# Designing an antibody against a PTS IIA subunit

A histidine among helical glutamates and leucines marks this site on the lactose/cellobiose-specific IIA subunit of the PTS system. All structures and binding changes here are computed, not measured.

Target: MIKLKNNYLGGFTMAEEILDIEMIAMTLIGQAGETKSLAYQAMNAAKAGKFDEAEEFMKQSTEEMLKAHELQTDLIVREAGGEKIDVGLIMVHSQDHLMTAILFKELAKEFIEVYKRLEQK

Starting antibody Fv: VH: EVQLVESGGGLVKPGGSLRLSCAASGFTFSSYWMHWVRQAPGKGLEWVSSIGGNPDYTYYADSVKGRFTISRDNSGNSLFLQMNSLRVEDTAVYYCARLVRRLTGGWVSFILYNWGQGTLVTVSS VL: QSVLTQTPSASGTPGQRVTISCSGSRSNIGLNPVYWFQQFPGAAPQLLIYRNDKRPSGVPARFSGSKSDTSASLAISGLRSEDEAHYYCAARYDDTLIFVFGGGTKVTVL

Structure prediction before any mutation:
């Protein structure tokens, strides 16, 4: 029953303690990788004509991307509120992983549509 | 116990000015983003302005930019909204609100959780 | 001139299920979690649902939320007279702390 109180909105310090910059960067790289992997699996399912599986993989890919977006937003919120964010090379690297994952997911979505139209013929 | 108490509302003619205050207690005021949100009579909620823990970081809705100034006194636990060049459409109850951050299950949540009781601003001839 | 479009009103008798819709765009509900606020006459809004479907402590289980693409829904099952209030959806805009709100739904218990 203690865990019910932990989910209530009083858990301010937990968010601050977990979100050091290097850990955020590594987490973003992992989330970007998972976003790409799930989108790639969606495309492969669509290539094999398994469009229900493709849709499910794309939903999972979108979910992982949205987690990354919220984590990225936390950095923006902290900086926009006046916190000095030390941006190292690993953080820069995480941004290129995130941007390429987002682009790949959108392209995968287009390729799935192409495979659908090919199956209809 | 988190408390937010707004004051400074009243009746003012178009073109006039008012200064709203929000007294905060029960938390480390300087650590939190603070917001002004307004509600016109019989209408929905509208975000007005936000300020970071560092008072130099301020943000405004397009509808109030250039006319309203958000500020805070971190040592005095107070949030302010200076409203100039008031218009009839600025008539609303003005709320101050605290943004809460929370990490649960790998998700970060940004929540307007604590609200004051509101203060009424009426702009009328 | 609300950014999010809500059903303006909904009604039901005690015990019925009432559903409220909220429609937005990619830049708000599409990217960001949805929040629901309950507001009684003369009172400030109070958080009812956060992150699409999570209830804060003290909010009864008969309140449930969901999100699909750029739309969200709030359901009240087992409607009670104390549920008569205005309900507002909200979301952040893009990657900012700007909150956009719906115009509100008045729930009436018949």
């Amino acid at each position: 029953m203690i865990k019910l109180k932990n989910n209530y909105l009083g858990g301010f310090t937990m968010a601050e303690e977990i979100l050091d910059i290097e850990m955020i960067a590594m987490t973003l790289i992992g989330q970007a990788g998972e976003t790409k992997s799930l989108a790639y699996q969606a495309m492969n399912a669509a290539k094999a004509g398994k469009f229900d599986e493709a849709e499910e993989f794309m939903k999972q890919s979108t979910e992982e991307m949205l987690k990354a977006h919220e984590l990225q937003t936390d950095l923006i919120v902290r900086e926009a509120g006046g916190e000095k964010i030390d941006v190292g090379l690993i953080m820069v690297h995480s941004q290129d992983h995130l941007m390429t994952a987002i682009l790949f997911k959108e392209l995968a979505k287009e390729f799935i549509e192409v495979y659908k139209r090919l199956e209809q013929k | 116990e988190v408390q937010l108490v707004e004051s400074g509302g009243g009746l003012v003619k178009p073109g006039g000015s008012l200064r709203l205050s929000c007294a905060a207690s029960g938390f480390t005021f300087s650590s939190y983003w603070m917001h002004w949100v307004r509600q016109a009579p019989g209408k929905g909620l509208e975000w007005v302005s936000s300020i970071g823990g560092n008072p130099d970081y301020t943000y405004y809705a397009d509808s109030v930019k250039g006319r309203f100034t958000i500020s805070r006194d971190n040592s005095g636990n107070s949030l302010f909204l200076q409203m100039n060049s008031l218009r009839v459409e600025d008539t609303a109850v003005y709320y101050c609100a605290r943004l809460v951050r929370r990490l649960t299950g790998g998700w970060v949540s940004f929540i307007l959780y604590n609200w004051g009781q509101g203060t009424l601003v009426t702009v009328s001839s | 001139q609300s950014v999010l479009t809500q059903t303006p009103s909904a009604s039901g008798t005690p015990g019925q299920r009432v559903t409220i819709s909220c429609s937005g765009s990619r830049s708000n509900i599409g990217l960001n979690p949805v929040y629901w606020f309950q507001q009684f006459p003369g009172a400030a809004p109070q958080l009812l649902i956060y992150r699409n479907d999570k209830r804060p402590s003290g909010v009864p289980a008969r309140f449930s939320g969901s999100k699909s693409d750029t739309s969200a829904s709030l359901a009240i099952s087992g409607l009670r007279s104390e549920d008569e209030a205005h309900y507002y959806c909200a979301a952040r805009y893009d990657d900012t702390l700007i909150f956009v709100f719906g115009g509100g739904t008045k729930v009436t218990v018949l």

HC and LC mark antibody heavy- and light-chain residues, numbered sequentially along each chain; unmarked residues are the target's. Each step mutates the reference, the best design so far.

## Step 1: LC P33R, R92I, D95N

Problem: LC P33 packs against E70, LC R92 salt-bridges E70 and touches T73, and LC D95 contacts I76. Is predicted binding impaired by these mutations?

Solution: Yes, severely. No reliable pose emerges. Losing the salt bridge may contribute, but the mutations' effects cannot be separated.

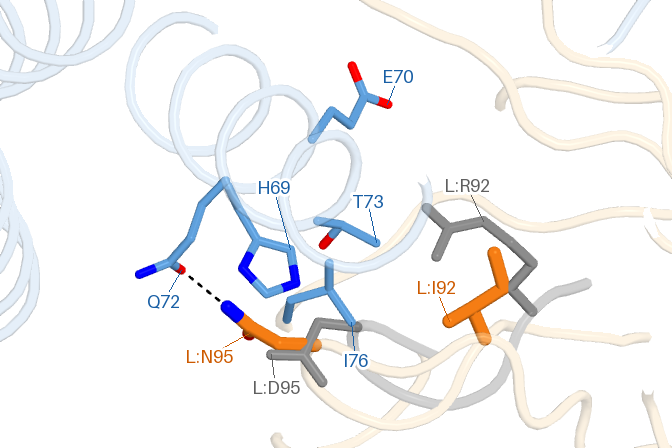
LC D95N and R92I near E70, T73 and I76, with old side chains gray, new ones orange and target residues blue. Only one of the repeated predictions is pictured each time, with dashes for its possible hydrogen bonds; the text follows the consensus of the predictions, so the two can differ.

## Step 2: LC L31V

Problem: LC L31, in CDR-L1, grazes L66 and H69. Should I expect valine to boost binding?

Solution: No, expect a steep decline. The model cannot place the antibody confidently. Shorter, β-branched valine may fit poorly, though such faint contacts hardly explain the loss.

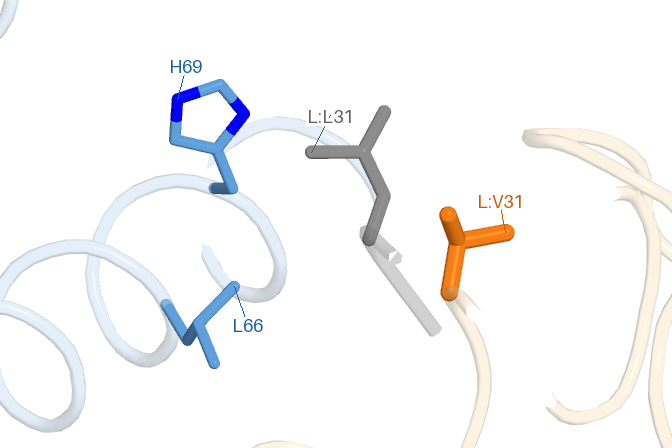
LC L31V beside L66 and H69.

## Step 3: LC K54E

Problem: LC K54, in CDR-L2, makes no lasting target contact. Does this variant gain or lose predicted affinity?

Solution: Neither; it is about unchanged, and the starting reference stays. The pose shifts, but glutamate also makes no lasting contact, probably explaining why charge reversal is tolerated.

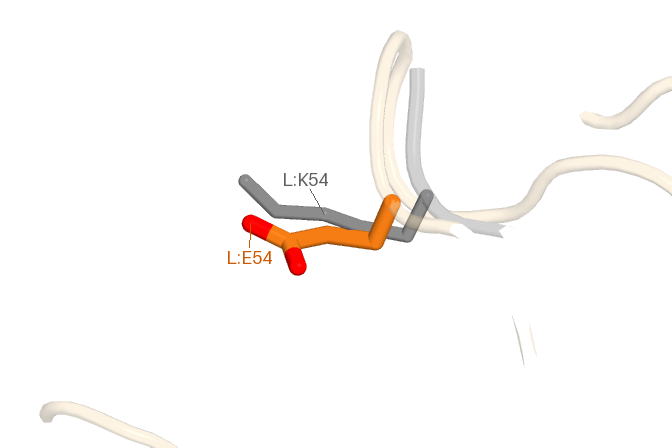
LC K54E, with no target residue close enough to draw.

## Step 4: HC Y57F, R102V; LC N32V, K54E

Problem: HC Y57 covers A80, G81 and G82, HC R102 contacts L9, LC N32 hydrogen-bonds to H69, and LC K54 is off the interface. Tell me if this set compromises predicted binding.

Solution: It doesn't; it strengthens it and becomes the reference. HC F57 keeps tyrosine's contacts, HC V102 meets F12, and LC V32 brushes L66 and H69. HC R101 gains hydrogen bonds to the A15 and E17 backbone. That loop may be better seated, but no single mutation can be credited.

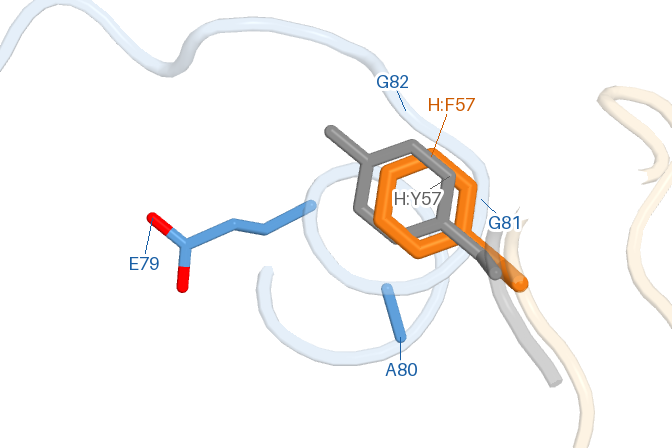
HC Y57F beside A80, G81 and G82.

## Step 5: HC G105S

Problem: HC G105, in CDR-H3, skims K67. Is serine likely to make the binder stickier?

Solution: Yes, likely stickier, so it joins the reference. Serine still only skims K67, while LC D94 gains a hydrogen bond to H69. The benefit may be indirect, since replacing glycine restricts loop flexibility.

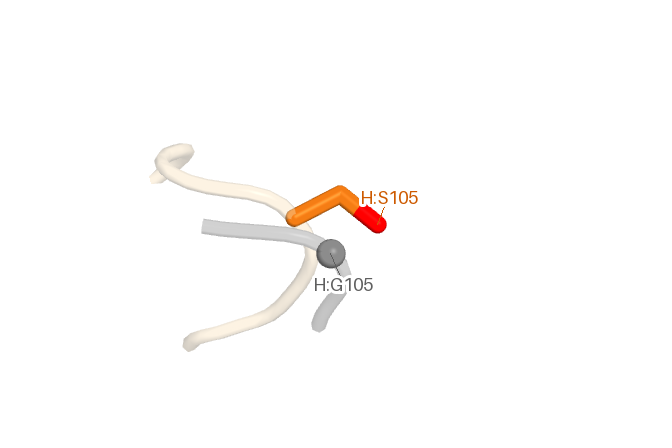
HC G105S, with no target residue near enough to show.

## Step 6: HC F57Y, S105D; LC I29M

Problem: HC F57 covers A80 through G82, HC S105 grazes K67, and LC I29 has no lasting contact. State how these mutations alter the modelled interaction.

Solution: It is enhanced, and all three enter the reference. Their own contacts are unchanged, but framework residue LC D69 now salt-bridges K105 and touches K109, while HC R101 loses its A15 bond. The new charge pairing may help; which mutation brings it about is unclear.

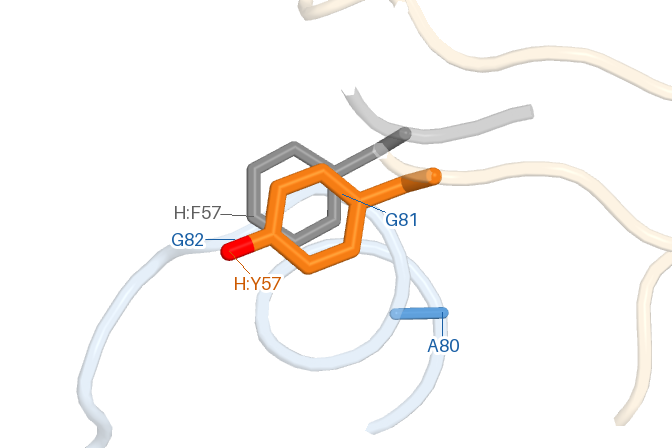
HC F57Y against A80, G81 and G82.

## Step 7: HC R101Y, D105G, W107R; LC D95G

Problem: HC R101 bonds to D74 and the E17 backbone, HC D105 grazes K67, HC W107 covers L66, K67 and E70, and LC D95 contacts T73 and I76. Is predicted binding impaired by replacing them?

Solution: Yes, badly, with no dependable pose. Removing a salt bridge and a broad aromatic surface together may leave CDR-H3 unanchored.

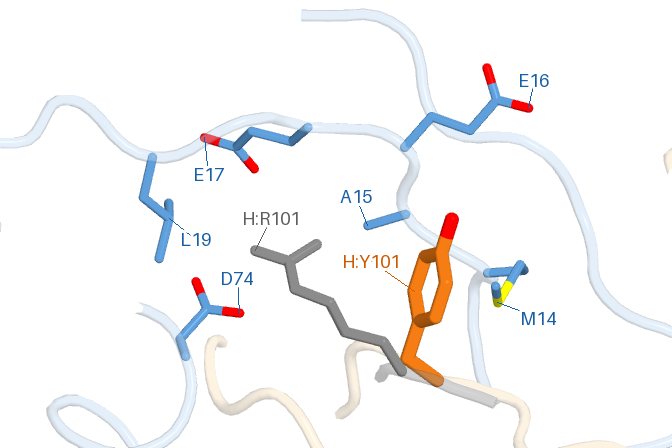
HC R101Y, overlaid on the reference pose, near A15, E17 and D74.

## Step 8: HC Y57L, I111Y; LC L31M

Problem: HC Y57 spans A80 through G82, and HC I111 brushes F12. LC L31 now contacts H69 and I102, its backbone hydrogen-bonding to H69. Should I expect this trio to boost binding?

Solution: No, expect a large decline. LC M31 keeps those contacts and HC Y111 packs against F12, but HC L57 reaches only A80. The pose shifts and HC Y59 releases A80. A flat ring probably covers the exposed glycine backbone better than leucine.

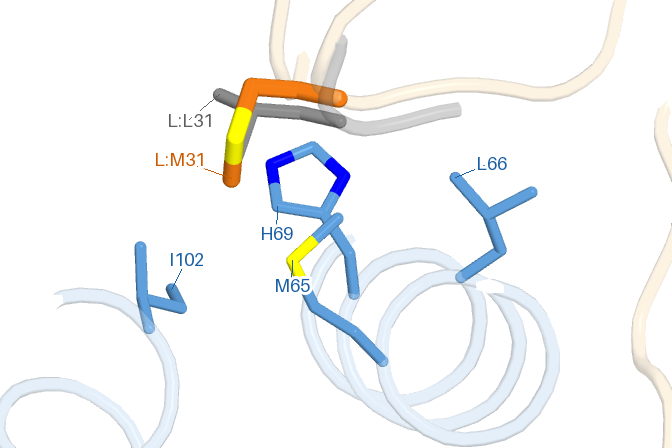
LC L31M among M65, L66, H69 and I102.

## Step 9: HC W107R, F110Y; LC L31Y, D95G

Problem: HC W107 covers L66, K67 and E70, and HC F110 covers T73, D74 and V77. LC L31 holds H69 and I102, and LC D95 touches T73 and I76. Does this variant gain or lose predicted affinity?

Solution: It loses a great deal. HC R107 salt-bridges E63 and E70, HC Y110 hydrogen-bonds to D74, and LC Y31 to E106. However, packing on L66 and T73 fades, and the shifted pose puts HC R101 near like-charged R78. New polar bonds apparently cannot repay the disrupted fit.

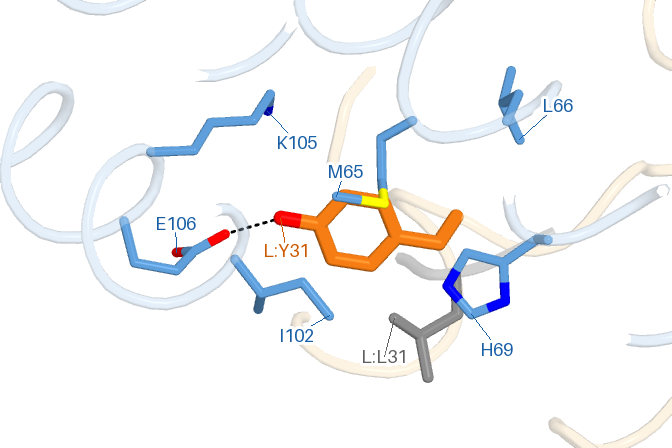
LC L31Y near M65, H69, I102 and E106.

## Step 10: HC V102R

Problem: HC V102 rests against F12. Tell me if restoring arginine compromises predicted binding.

Solution: No, it is essentially intact, and the reference keeps valine. Arginine also packs against F12, presumably through its aliphatic stem. Valine alone is therefore unlikely to explain step 4.

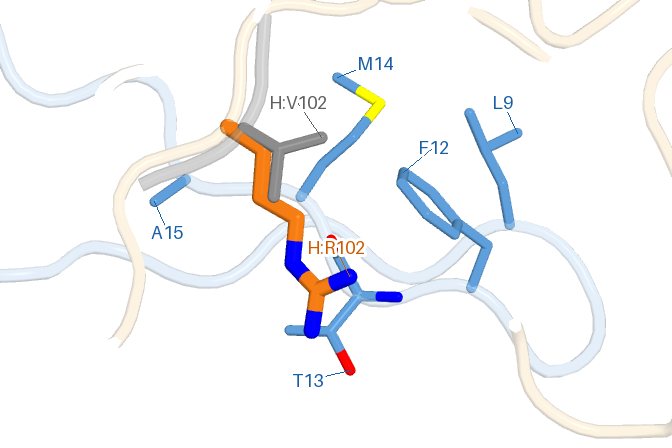
HC V102R near L9, F12 and A15.

## Step 11: LC L31F, Y50D, P56I, S57K

Problem: LC L31 holds H69 and I102, LC Y50 grazes F12, LC P56 has no lasting contact, and LC S57 skims G10 and G11. Are these mutations likely to make the binder stickier?

Solution: No, likely far less sticky. LC F31 adds M65 and E106 contacts, and LC I56 reaches F12 as LC D50 leaves it. Elsewhere, HC Y59 loses A80 and LC R26 approaches like-charged K109, which may outweigh the added packing.

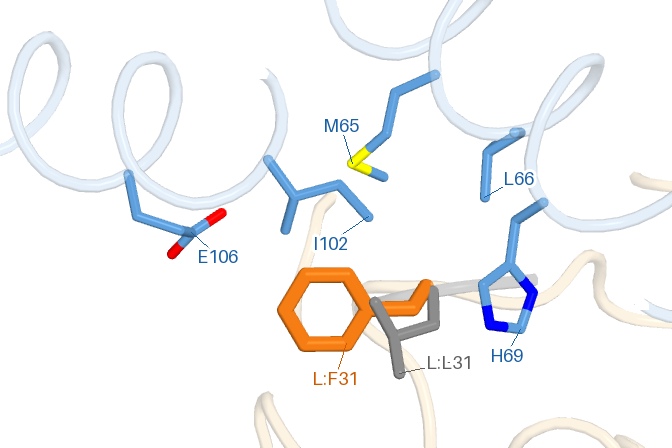
LC L31F near M65, H69, I102 and E106.

## Step 12: HC V108I, F110Y; LC L31Y, D95G

Problem: HC V108 touches D74, HC F110 covers T73, D74 and V77, LC L31 holds H69 and I102, and LC D95 contacts T73 and I76. State how this combination alters the modelled interaction.

Solution: It is greatly diminished. HC I108 keeps D74, but the pose shifts, HC Y110 loses T73, LC Y31 loses the backbone bond to H69, and LC G95 hardly touches the helix. These three mutations recur from step 9, making them joint suspects.

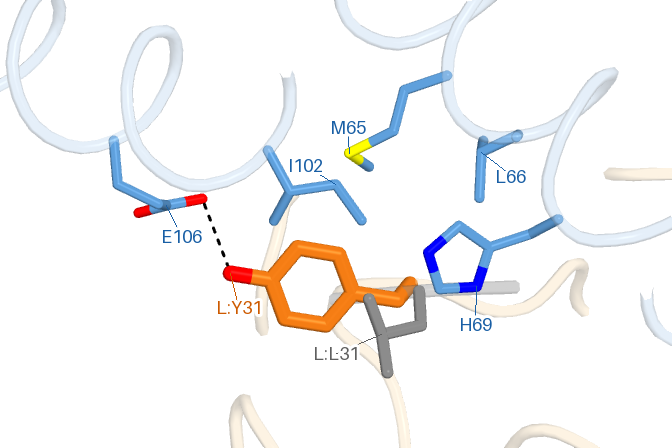
LC L31Y beside M65, H69 and I102.

## Step 13: HC R101Y, S109T; LC Y35T

Problem: HC R101 bonds to D74 and the E17 backbone, while HC S109 and LC Y35 graze E70. Is predicted binding impaired by this trio?

Solution: Yes, heavily. HC Y101 packs against A15 and D74 without either bond, HC T109 still grazes E70, and LC T35 loses touch. The missing positive charge beside D74 is a plausible cause, consistent with step 7.

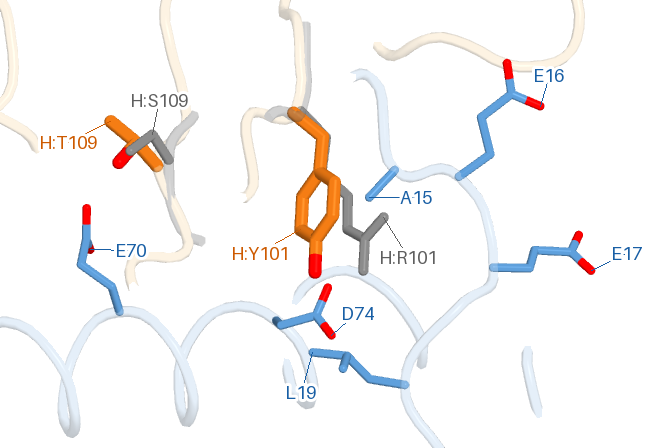
HC R101Y and S109T near A15, E17, E70 and D74.

## Step 14: LC S57G

Problem: LC S57, in CDR-L2, skims G10 and G11. Should I expect glycine to boost binding?

Solution: No, expect little change; the reference stays. The faint contacts disappear, suggesting they contribute little.

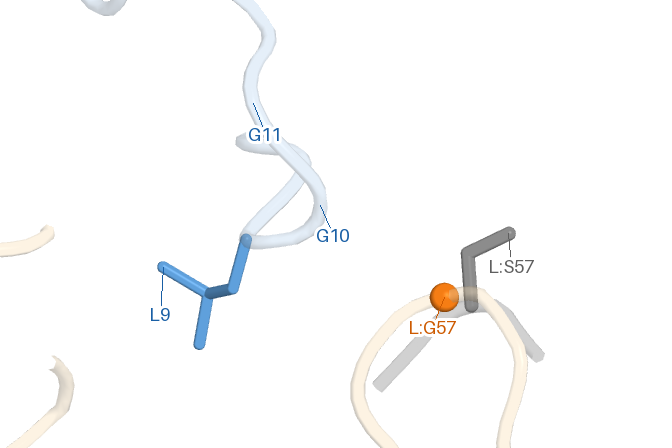
LC S57G near L9, G10 and G11.

## Step 15: HC G106I, F110W; LC G30R

Problem: HC G106 grazes K67, HC F110 covers T73, D74 and V77, and LC G30 brushes M65 and L66. Does this variant gain or lose predicted affinity?

Solution: It loses substantially. LC R30 salt-bridges E106, but HC W110 retains only V77, HC I106 makes only glancing contacts, and HC W107 leaves L66. The added bulk may disturb the fit along the helix.

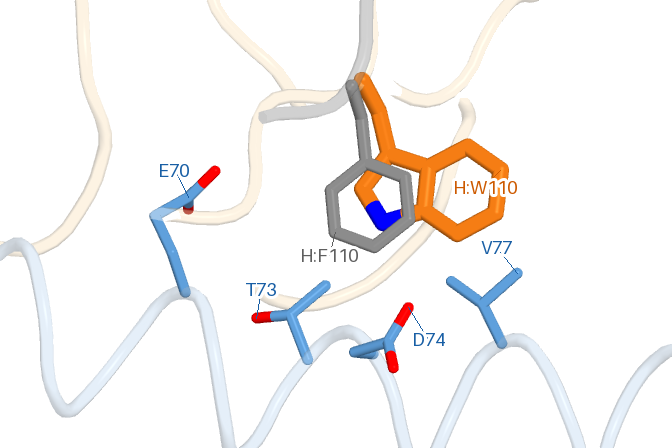
HC F110W near T73, D74 and V77.

## Step 16: LC T96P

Problem: LC T96, in CDR-L3, lightly touches T73. Tell me if proline compromises predicted binding.

Solution: Yes, severely. Proline packs against I76, but the pose shifts, separating LC L31 from H69 and HC W107 from E70. Its constrained backbone may reshape the loop.

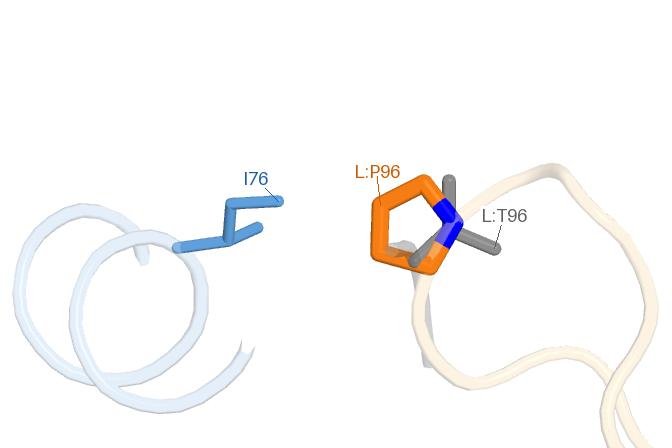
LC T96P beside I76.

## What the target wants

The step 6 design is the overall best, predicted to bind far better than the start. It carries HC R102V and G105D with LC I29M, N32V and K54E.

Final sequence: VH: EVQLVESGGGLVKPGGSLRLSCAASGFTFSSYWMHWVRQAPGKGLEWVSSIGGNPDYTYYADSVKGRFTISRDNSGNSLFLQMNSLRVEDTAVYYCARLVRVLTDGWVSFILYNWGQGTLVTVSS VL: QSVLTQTPSASGTPGQRVTISCSGSRSNMGLVPVYWFQQFPGAAPQLLIYRNDERPSGVPARFSGSKSDTSASLAISGLRSEDEAHYYCAARYDDTLIFVFGGGTKVTVL

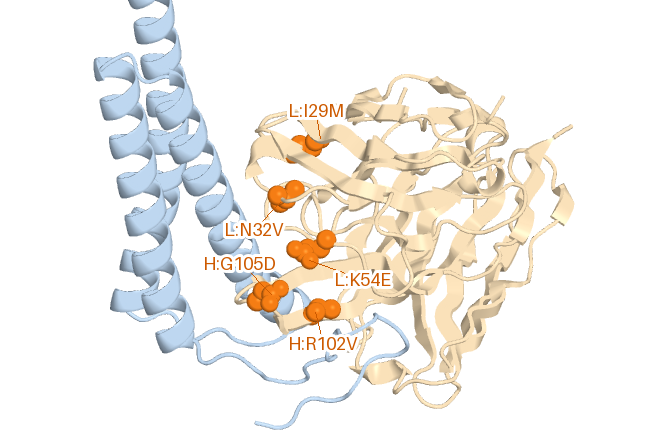
The final complex, with the target pale blue, the binder pale orange and changed side chains as orange spheres.

The predictions favor aromatic packing along the helix and the turn beyond it: HC W107 over L66, K67 and E70, HC F110 over T73, D74 and V77, and HC W33 with a ring at HC 57 around A80 and G81. They favor complementary charges, with HC R101 at D74, LC R92 at E70 and LC D69 at K105 and K109. Around H69, they favor leucine at LC 31 and a hydrogen bond from LC D94.

Serine or aspartate at HC 105 appears preferable to glycine, while HC 102, LC 54 and LC 57 tolerate the changes tried. The predictions argue against LC L31V and T96P individually and, less certainly because other mutations accompany them, against enlarging HC F110 or replacing HC R101, HC W107 or LC D95. A new local contact tends not to help when established contacts are lost elsewhere.